Scientist: The target is UPF0235 protein KJ975_01490 from a Myxococcota bacterium: MWYAATEGSLTLEIKVFPKSPHSRLGPVDGGRLQVRIHAAPEDGAANAAVVALLARAFGVHQRAVTILLGQTSRMKSVRITGSSVDPAFFEEGFIDVKSK

The starting nanobody, numbered sequentially along its chain, is: QVQLVESGGGLVQAGGSLRLACIASGRTISTDIMAWFRQAPGKEREFVAAILQSGDIMYYGESVKGRFTISRDNAKNTVYLQMNRLKPEDTAVYFCAADESGRPRRIRPSTFDFWGQGTQVTVSS

All structures and binding effects here are computed predictions, not measurements.

The first variant is T28S+F112Y. Neither Thr28 in CDR1 nor Phe112 in CDR3 steadily touches the target. Is the nanobody expected to bind more or less avidly?

Colleague: Far less avidly, the prediction suggests, with no reliable binding pose. The contacts don't explain it, and the starting design stays.

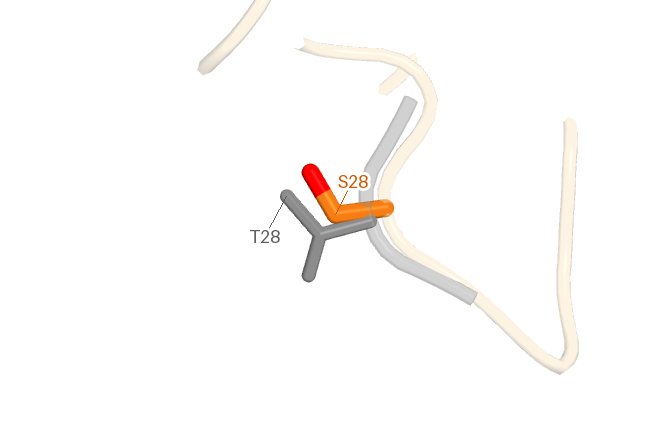
T28S, with no target residue near enough to draw; close-ups show old side chains in gray, new ones in orange and target residues in blue. The close-ups each come from a single predicted structure, whose polar contacts are dashed; the text follows the consensus of the predictions, so the two can differ.

Scientist: In CDR2, Asp56 forms a salt bridge with target Arg56 and a backbone hydrogen bond with target Lys98. Ile57 rests against target Arg56 and Val97. Is the predicted binding of D56T+I57L weaker or stronger?

Colleague: It is predicted to be weaker. Leu57 keeps both contacts and Thr56 keeps the backbone bond, but neutral threonine cannot form the salt bridge. That may be the cost, though binder Arg106 also loses target Asp86.

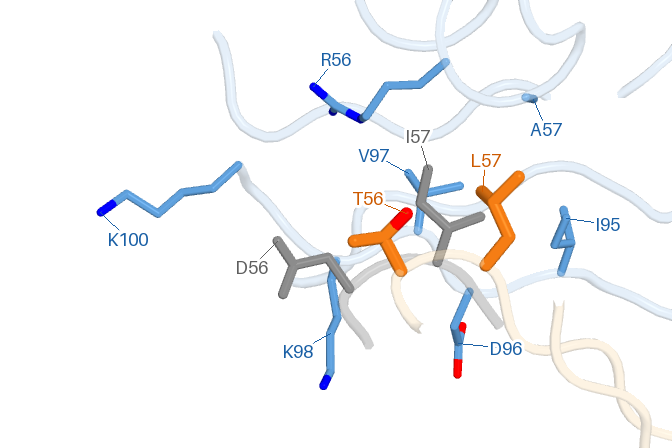
D56T+I57L near target Arg56, Val97 and Lys98.

Scientist: CDR2's Met58 bonds backbone to backbone with target Asp96 and lies against it and Lys98. CDR3's Arg106 forms a salt bridge with target Asp86. Is M58V+R106H tolerated without loss of predicted affinity?

Colleague: No, predicted affinity falls sharply, and the pose becomes uncertain. Valine may be too short, or the mostly neutral histidine a poor partner for an acid.

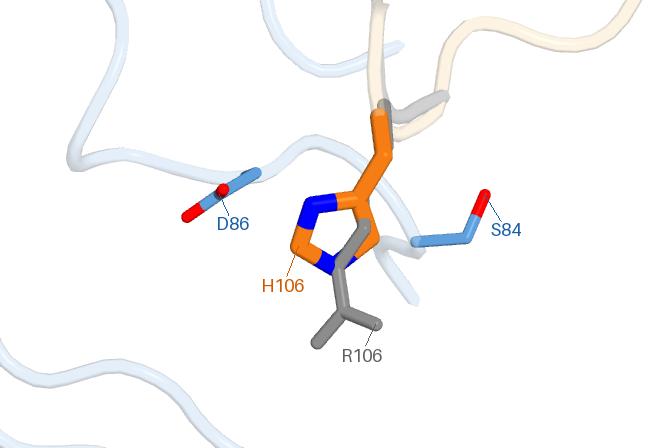
R106H near target Ser84 and Asp86.

Scientist: D56R+Y59F changes the bridging Asp56 and CDR2's Tyr59, which hydrogen-bonds to target Ala57's backbone and touches Phe89 and Ile95. Is that likely to hurt?

Colleague: Yes, it is predicted to hurt badly, leaving no convincing pose. An arginine facing target Arg56 would swap attraction for repulsion. Phenylalanine also lacks the hydrogen-bonding hydroxyl, so the blame can't be assigned.

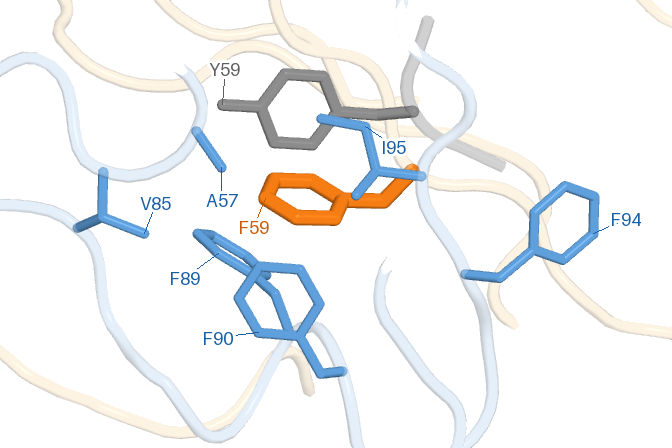
Y59F near target Ala57, Phe89 and Ile95.

Scientist: R103I+R106K replaces two CDR3 arginines, one without steady contact and one paired with target Asp86. Would I regret ordering it?

Colleague: No, predicted binding improves, making this the best design so far. Ile103 grazes target Ser84, and Lys106 lies against Asp86 without the salt bridge. That bridge seems dispensable, but the contacts don't explain the gain.

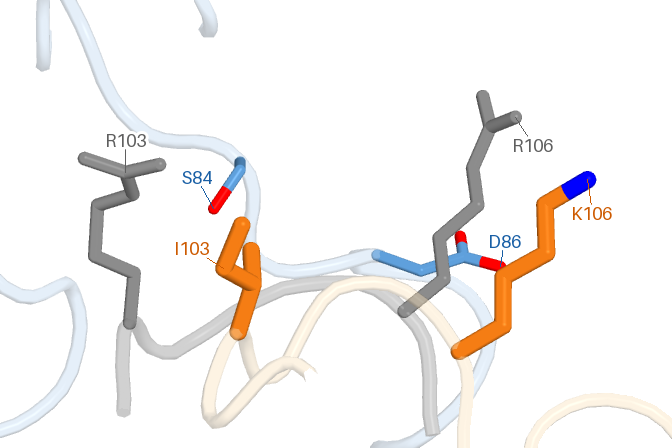
R103I+R106K near target Ser84 and Asp86.

Scientist: Building on that, take I57V+M58F+R105T. Ile57 now touches target Val97, Met58 meets Asp96 and Lys98, and CDR3's Arg105 skims Ser84 through Asp86. How well is it expected to bind?

Colleague: Probably much less well than before. Val57 and Phe58 keep the same partners, and Thr105 loses only a faint touch on target Asp86. So little changes that the cause is unclear.

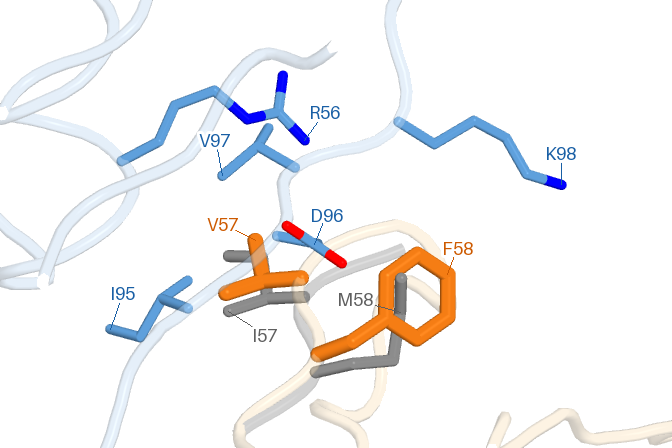
I57V+M58F near target Asp96, Val97 and Lys98.

Scientist: CDR2's Gly55 brushes target Lys98, and CDR3's Ile107 leans on target Phe89. After G55E+I107T, is predicted binding more or less avid?

Colleague: Much less avid, as modelled. Glu55 finds no steady partner, and Thr107 still meets Phe89, though its polar side chain may suit the ring poorly. Lys106 gains target Ala88, but Ile57 and Met58 lose their packing against target Val97 and Asp96.

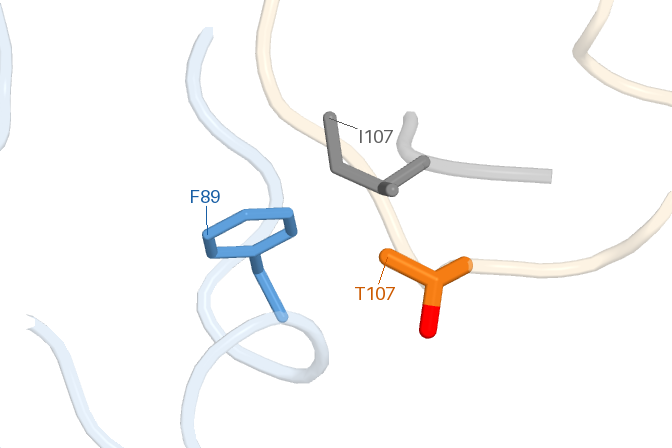
I107T beside target Phe89.

Scientist: I57S+R105Y alters the isoleucine on target Val97 and the arginine skimming Ser84 through Asp86. Is it predicted to be weaker or stronger than the best design so far?

Colleague: Far weaker, most likely, and the nanobody can't be placed with confidence. Small, polar serine would give up hydrophobic contact with Val97, although the bulky tyrosine may contribute.

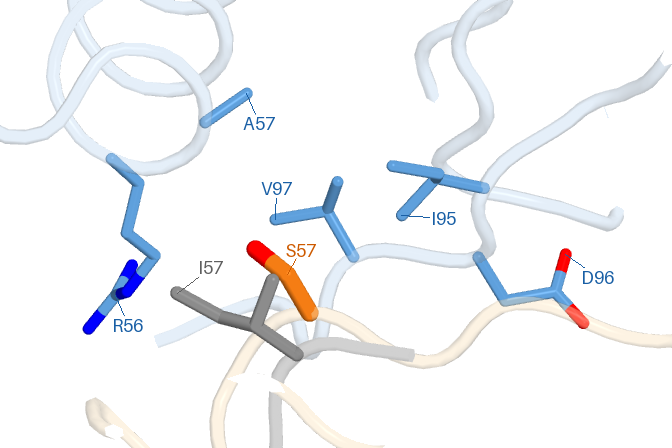
I57S near target Arg56, Ala57 and Val97.

Scientist: Is I57T+I107V tolerated? Those isoleucines contact target Val97 and Phe89, respectively.

Colleague: No, much of the predicted affinity is lost, along with any dependable pose. Both replacements keep the branching but are smaller, so they may cover those hydrophobic partners too thinly.

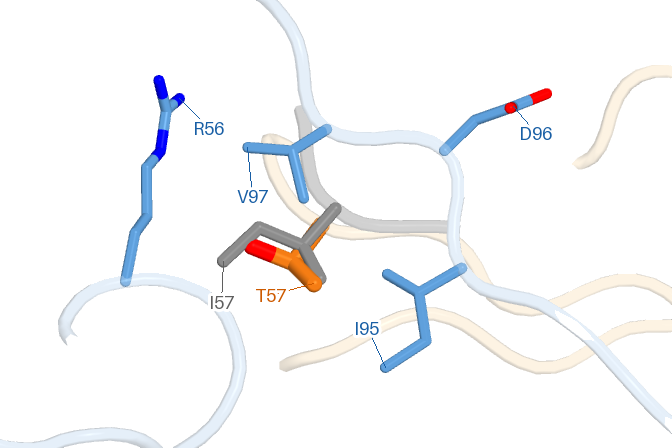
I57T near target Arg56, Ile95 and Val97.

Scientist: Is D56N+R105S likely to hurt? Asp56 pairs with target Arg56 and contacts Lys98, while Arg105 only skims Ser84 through Asp86.

Colleague: Yes, it is expected to do serious harm, and no clear pose emerges. Asparagine has aspartate's shape without its charge, which points to the salt bridge, though R105S isn't ruled out.

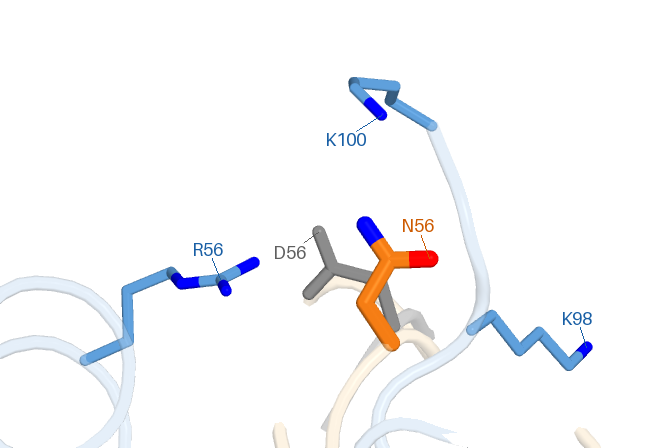
D56N near target Arg56, Lys98 and Lys100.

Scientist: Would I regret ordering G55T+D56N+I103A? Besides the bridging aspartate, it changes Gly55 and Ile103, which lightly touch target Lys98 and Ser84.

Colleague: Probably; predicted binding is far worse, with no trustworthy pose. The missing charge is again a suspect, and threonine may restrict a backbone that glycine leaves flexible.

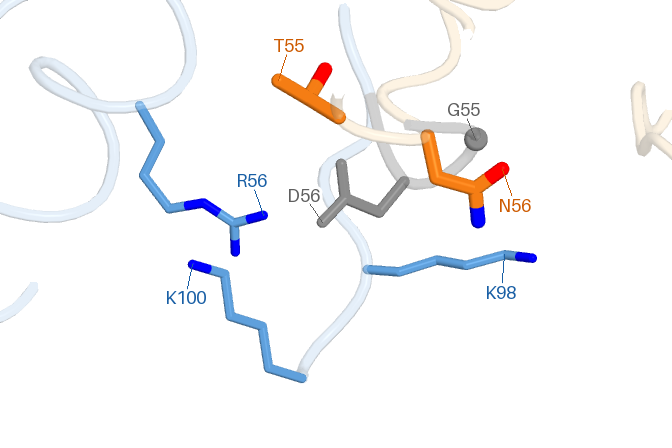
G55T+D56N laid onto the earlier design's pose, near target Arg56, Lys98 and Lys100.

Scientist: In CDR3, Pro104 sits against target Val85 and Ile107 against Phe89. How well is P104V+I107L predicted to bind?

Colleague: Probably about as well as before, so it isn't carried forward. Both contacts survive, Val104's backbone hydrogen-bonds to target Ser84, and Ile57 regains target Arg56. Similar hydrophobic bulk seems sufficient in this pairing.

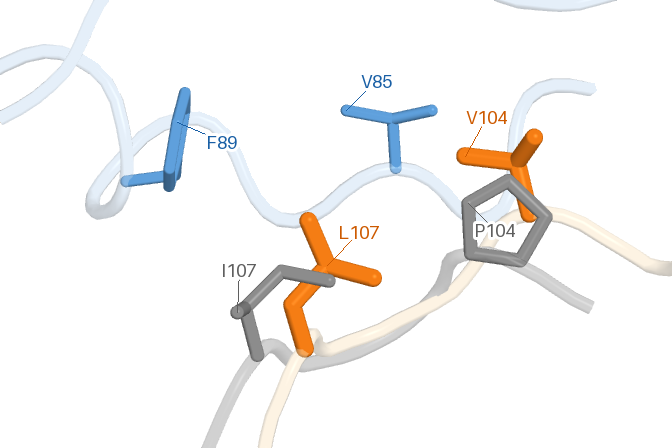
P104V+I107L beside target Val85 and Phe89.

Scientist: Next is I57D+K106R+T111V. Ile57 touches target Val97, Lys106 touches Asp86, and CDR3's Thr111 has no steady partner. More or less avid?

Colleague: Far less avid, the model suggests, and it settles on no firm pose. Arg106 is compatible with the starting pose, so a charge beside hydrophobic Val97 is the likelier problem, though unproven.

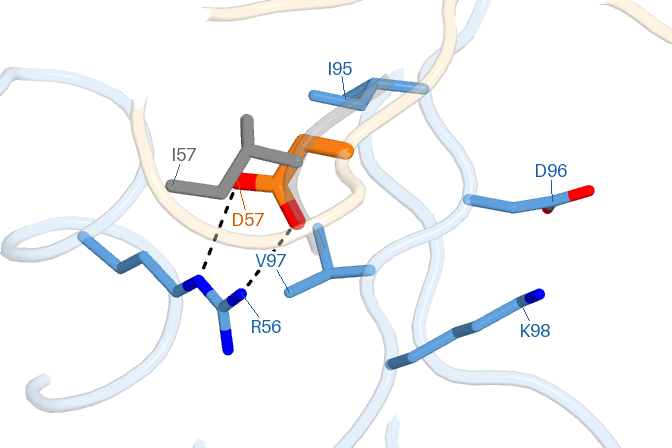
I57D near target Arg56, Asp96 and Val97.

Scientist: L52T+M58L+Y59I is all in CDR2. Leu52 has no steady contact, Met58 meets target Asp96 and Lys98, and Tyr59 touches target Phe89 and Ile95. Is computed binding weaker or stronger?

Colleague: Stronger, most likely, and it becomes the best design so far. Leu58 keeps the backbone bond to Asp96, and Ile59 adds target Gly93 to its contacts. Thr52 and Ile33 now reach Phe89, while framework Phe47 shifts from that ring to target Glu92. Binder Asp56 and Tyr60 lose some packing. Smaller side chains may let Phe89 nestle better, but no single edit can be credited.

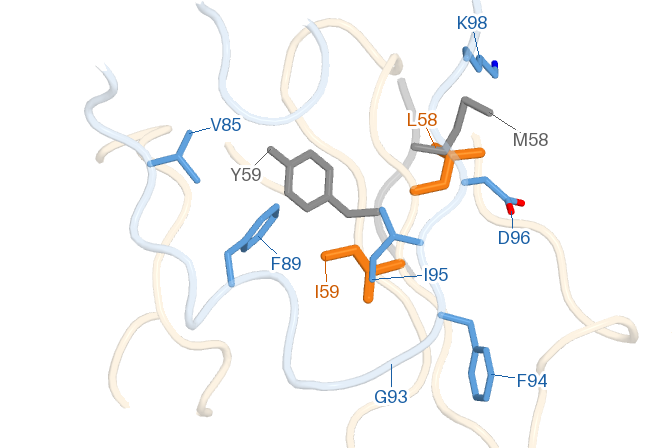
M58L+Y59I near target Phe89, Gly93, Ile95 and Asp96.

Scientist: On that new design, Ile103 grazes target Ser84, and Ile107 contacts Phe89 and Glu92. Is I103L+I107L tolerated?

Colleague: No, computed affinity drops steeply and the pose is in doubt. Leu107 appears harmless alongside Val104 earlier, so either Leu103 or the changed surroundings may matter.

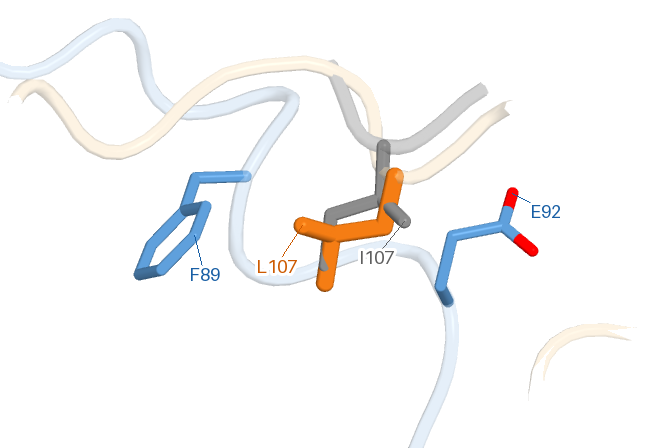
I107L laid onto the earlier design's pose, beside target Phe89 and Glu92.

Scientist: Is D56Y+L58I+I107L likely to hurt? The current residues engage target Arg56 and Lys98, Asp96, and Phe89 and Glu92, respectively.

Colleague: Yes, the predicted loss is severe, with no credible pose remaining. Tyrosine forfeits the salt bridge. Isoleucine at 58 also branches close to the backbone, like the earlier valine, which may fit poorly here.

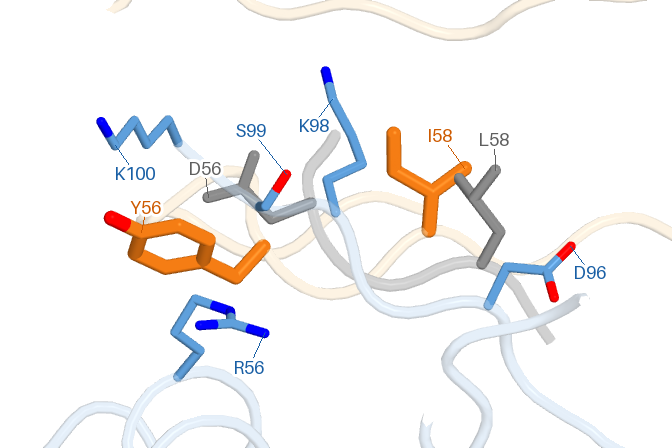
D56Y+L58I near target Arg56, Asp96 and Lys98.

Scientist: Neither CDR2's Gln53 nor CDR3's Thr111 steadily contacts the target. Would I regret ordering Q53P+T111N?

Colleague: No, it is expected to improve binding and is now the best design so far. Neither new residue makes steady contact either. Proline might stiffen CDR2 helpfully, but that is conjecture.

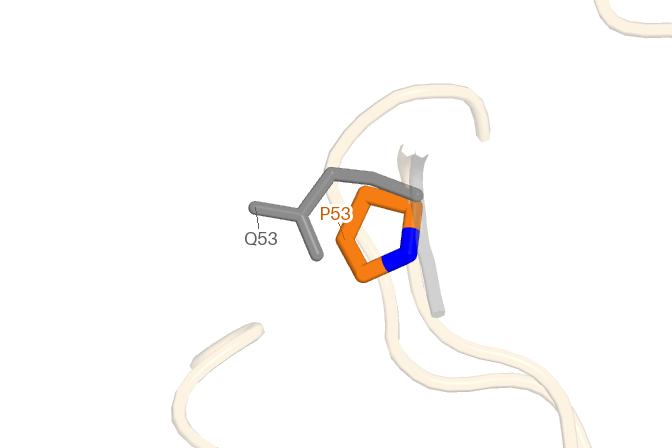
Q53P, with no target residue near enough to draw.

Scientist: From there, T52F+D56W changes the threonine on target Phe89 and the aspartate paired with target Arg56. How well is it expected to bind?

Colleague: Probably far less well, with no well-defined pose. Tryptophan removes the charge pairing, and phenylalanine may crowd Phe89.

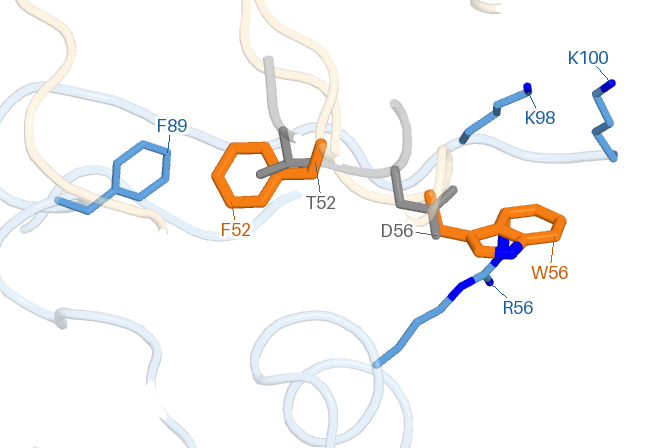
T52F+D56W near target Arg56, Phe89 and Lys98.

Scientist: Gly55 brushes target Lys98, Ile59 contacts Phe89, Gly93 and Ile95, and Arg105 skims Asp86 and Phe89. After G55A+I59V+R105Q, more or less avid?

Colleague: Less avid, by prediction. Ala55 and Gln105 keep those faint contacts, and Ile103 settles against target Ser84. Val59 no longer reaches Gly93, so its missing carbon may be the cost.

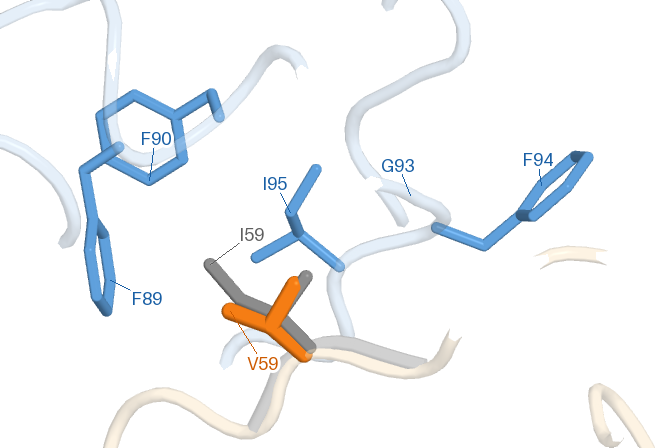
I59V near target Phe89, Gly93 and Ile95.

Scientist: Which design is best overall?

Colleague: The one carrying L52T+Q53P+M58L+Y59I+R103I+R106K+T111N. It is predicted to bind far better than the start, with a confidently modelled interface: QVQLVESGGGLVQAGGSLRLACIASGRTISTDIMAWFRQAPGKEREFVAAITPSGDILIYGESVKGRFTISRDNAKNTVYLQMNRLKPEDTAVYFCAADESGIPRKIRPSNFDFWGQGTQVTVSS

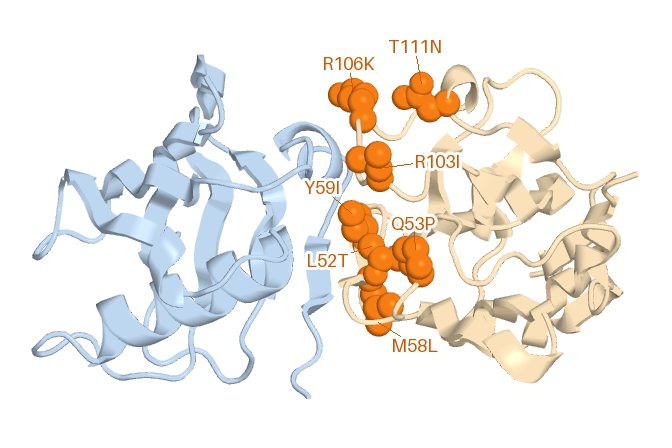
The final complex, with the target pale blue, the binder pale orange and side chains that differ from the start as orange spheres.

Scientist: So what does this target want from a binder?

Colleague: The predictions favor two anchors. One is backbone pairing along the target's strand, with binder Asp56, Leu58 and Tyr60 bonding to target Lys98, Asp96 and Phe94. The other is a largely hydrophobic cradle for target Phe89, made of binder Ile33, Thr52, Ile59, Pro104 and Ile107.

They favor aspartate at binder position 56, facing target Arg56, and isoleucine at 57, since every variant replacing either fares worse. Leucine suits 58, and isoleucine suits 59 and 107. Lysine suits 106, where it ends up forming salt bridges with target Glu91 and Glu92. Pro53, Ile103 and Asn111 are worth keeping, though contacts don't explain their value.

They disfavor losing the negative charge at 56, small or polar residues at 57 and 107, and replacing Gly55 or Arg105. Because the edits always come in combination, each single-position preference remains an inference.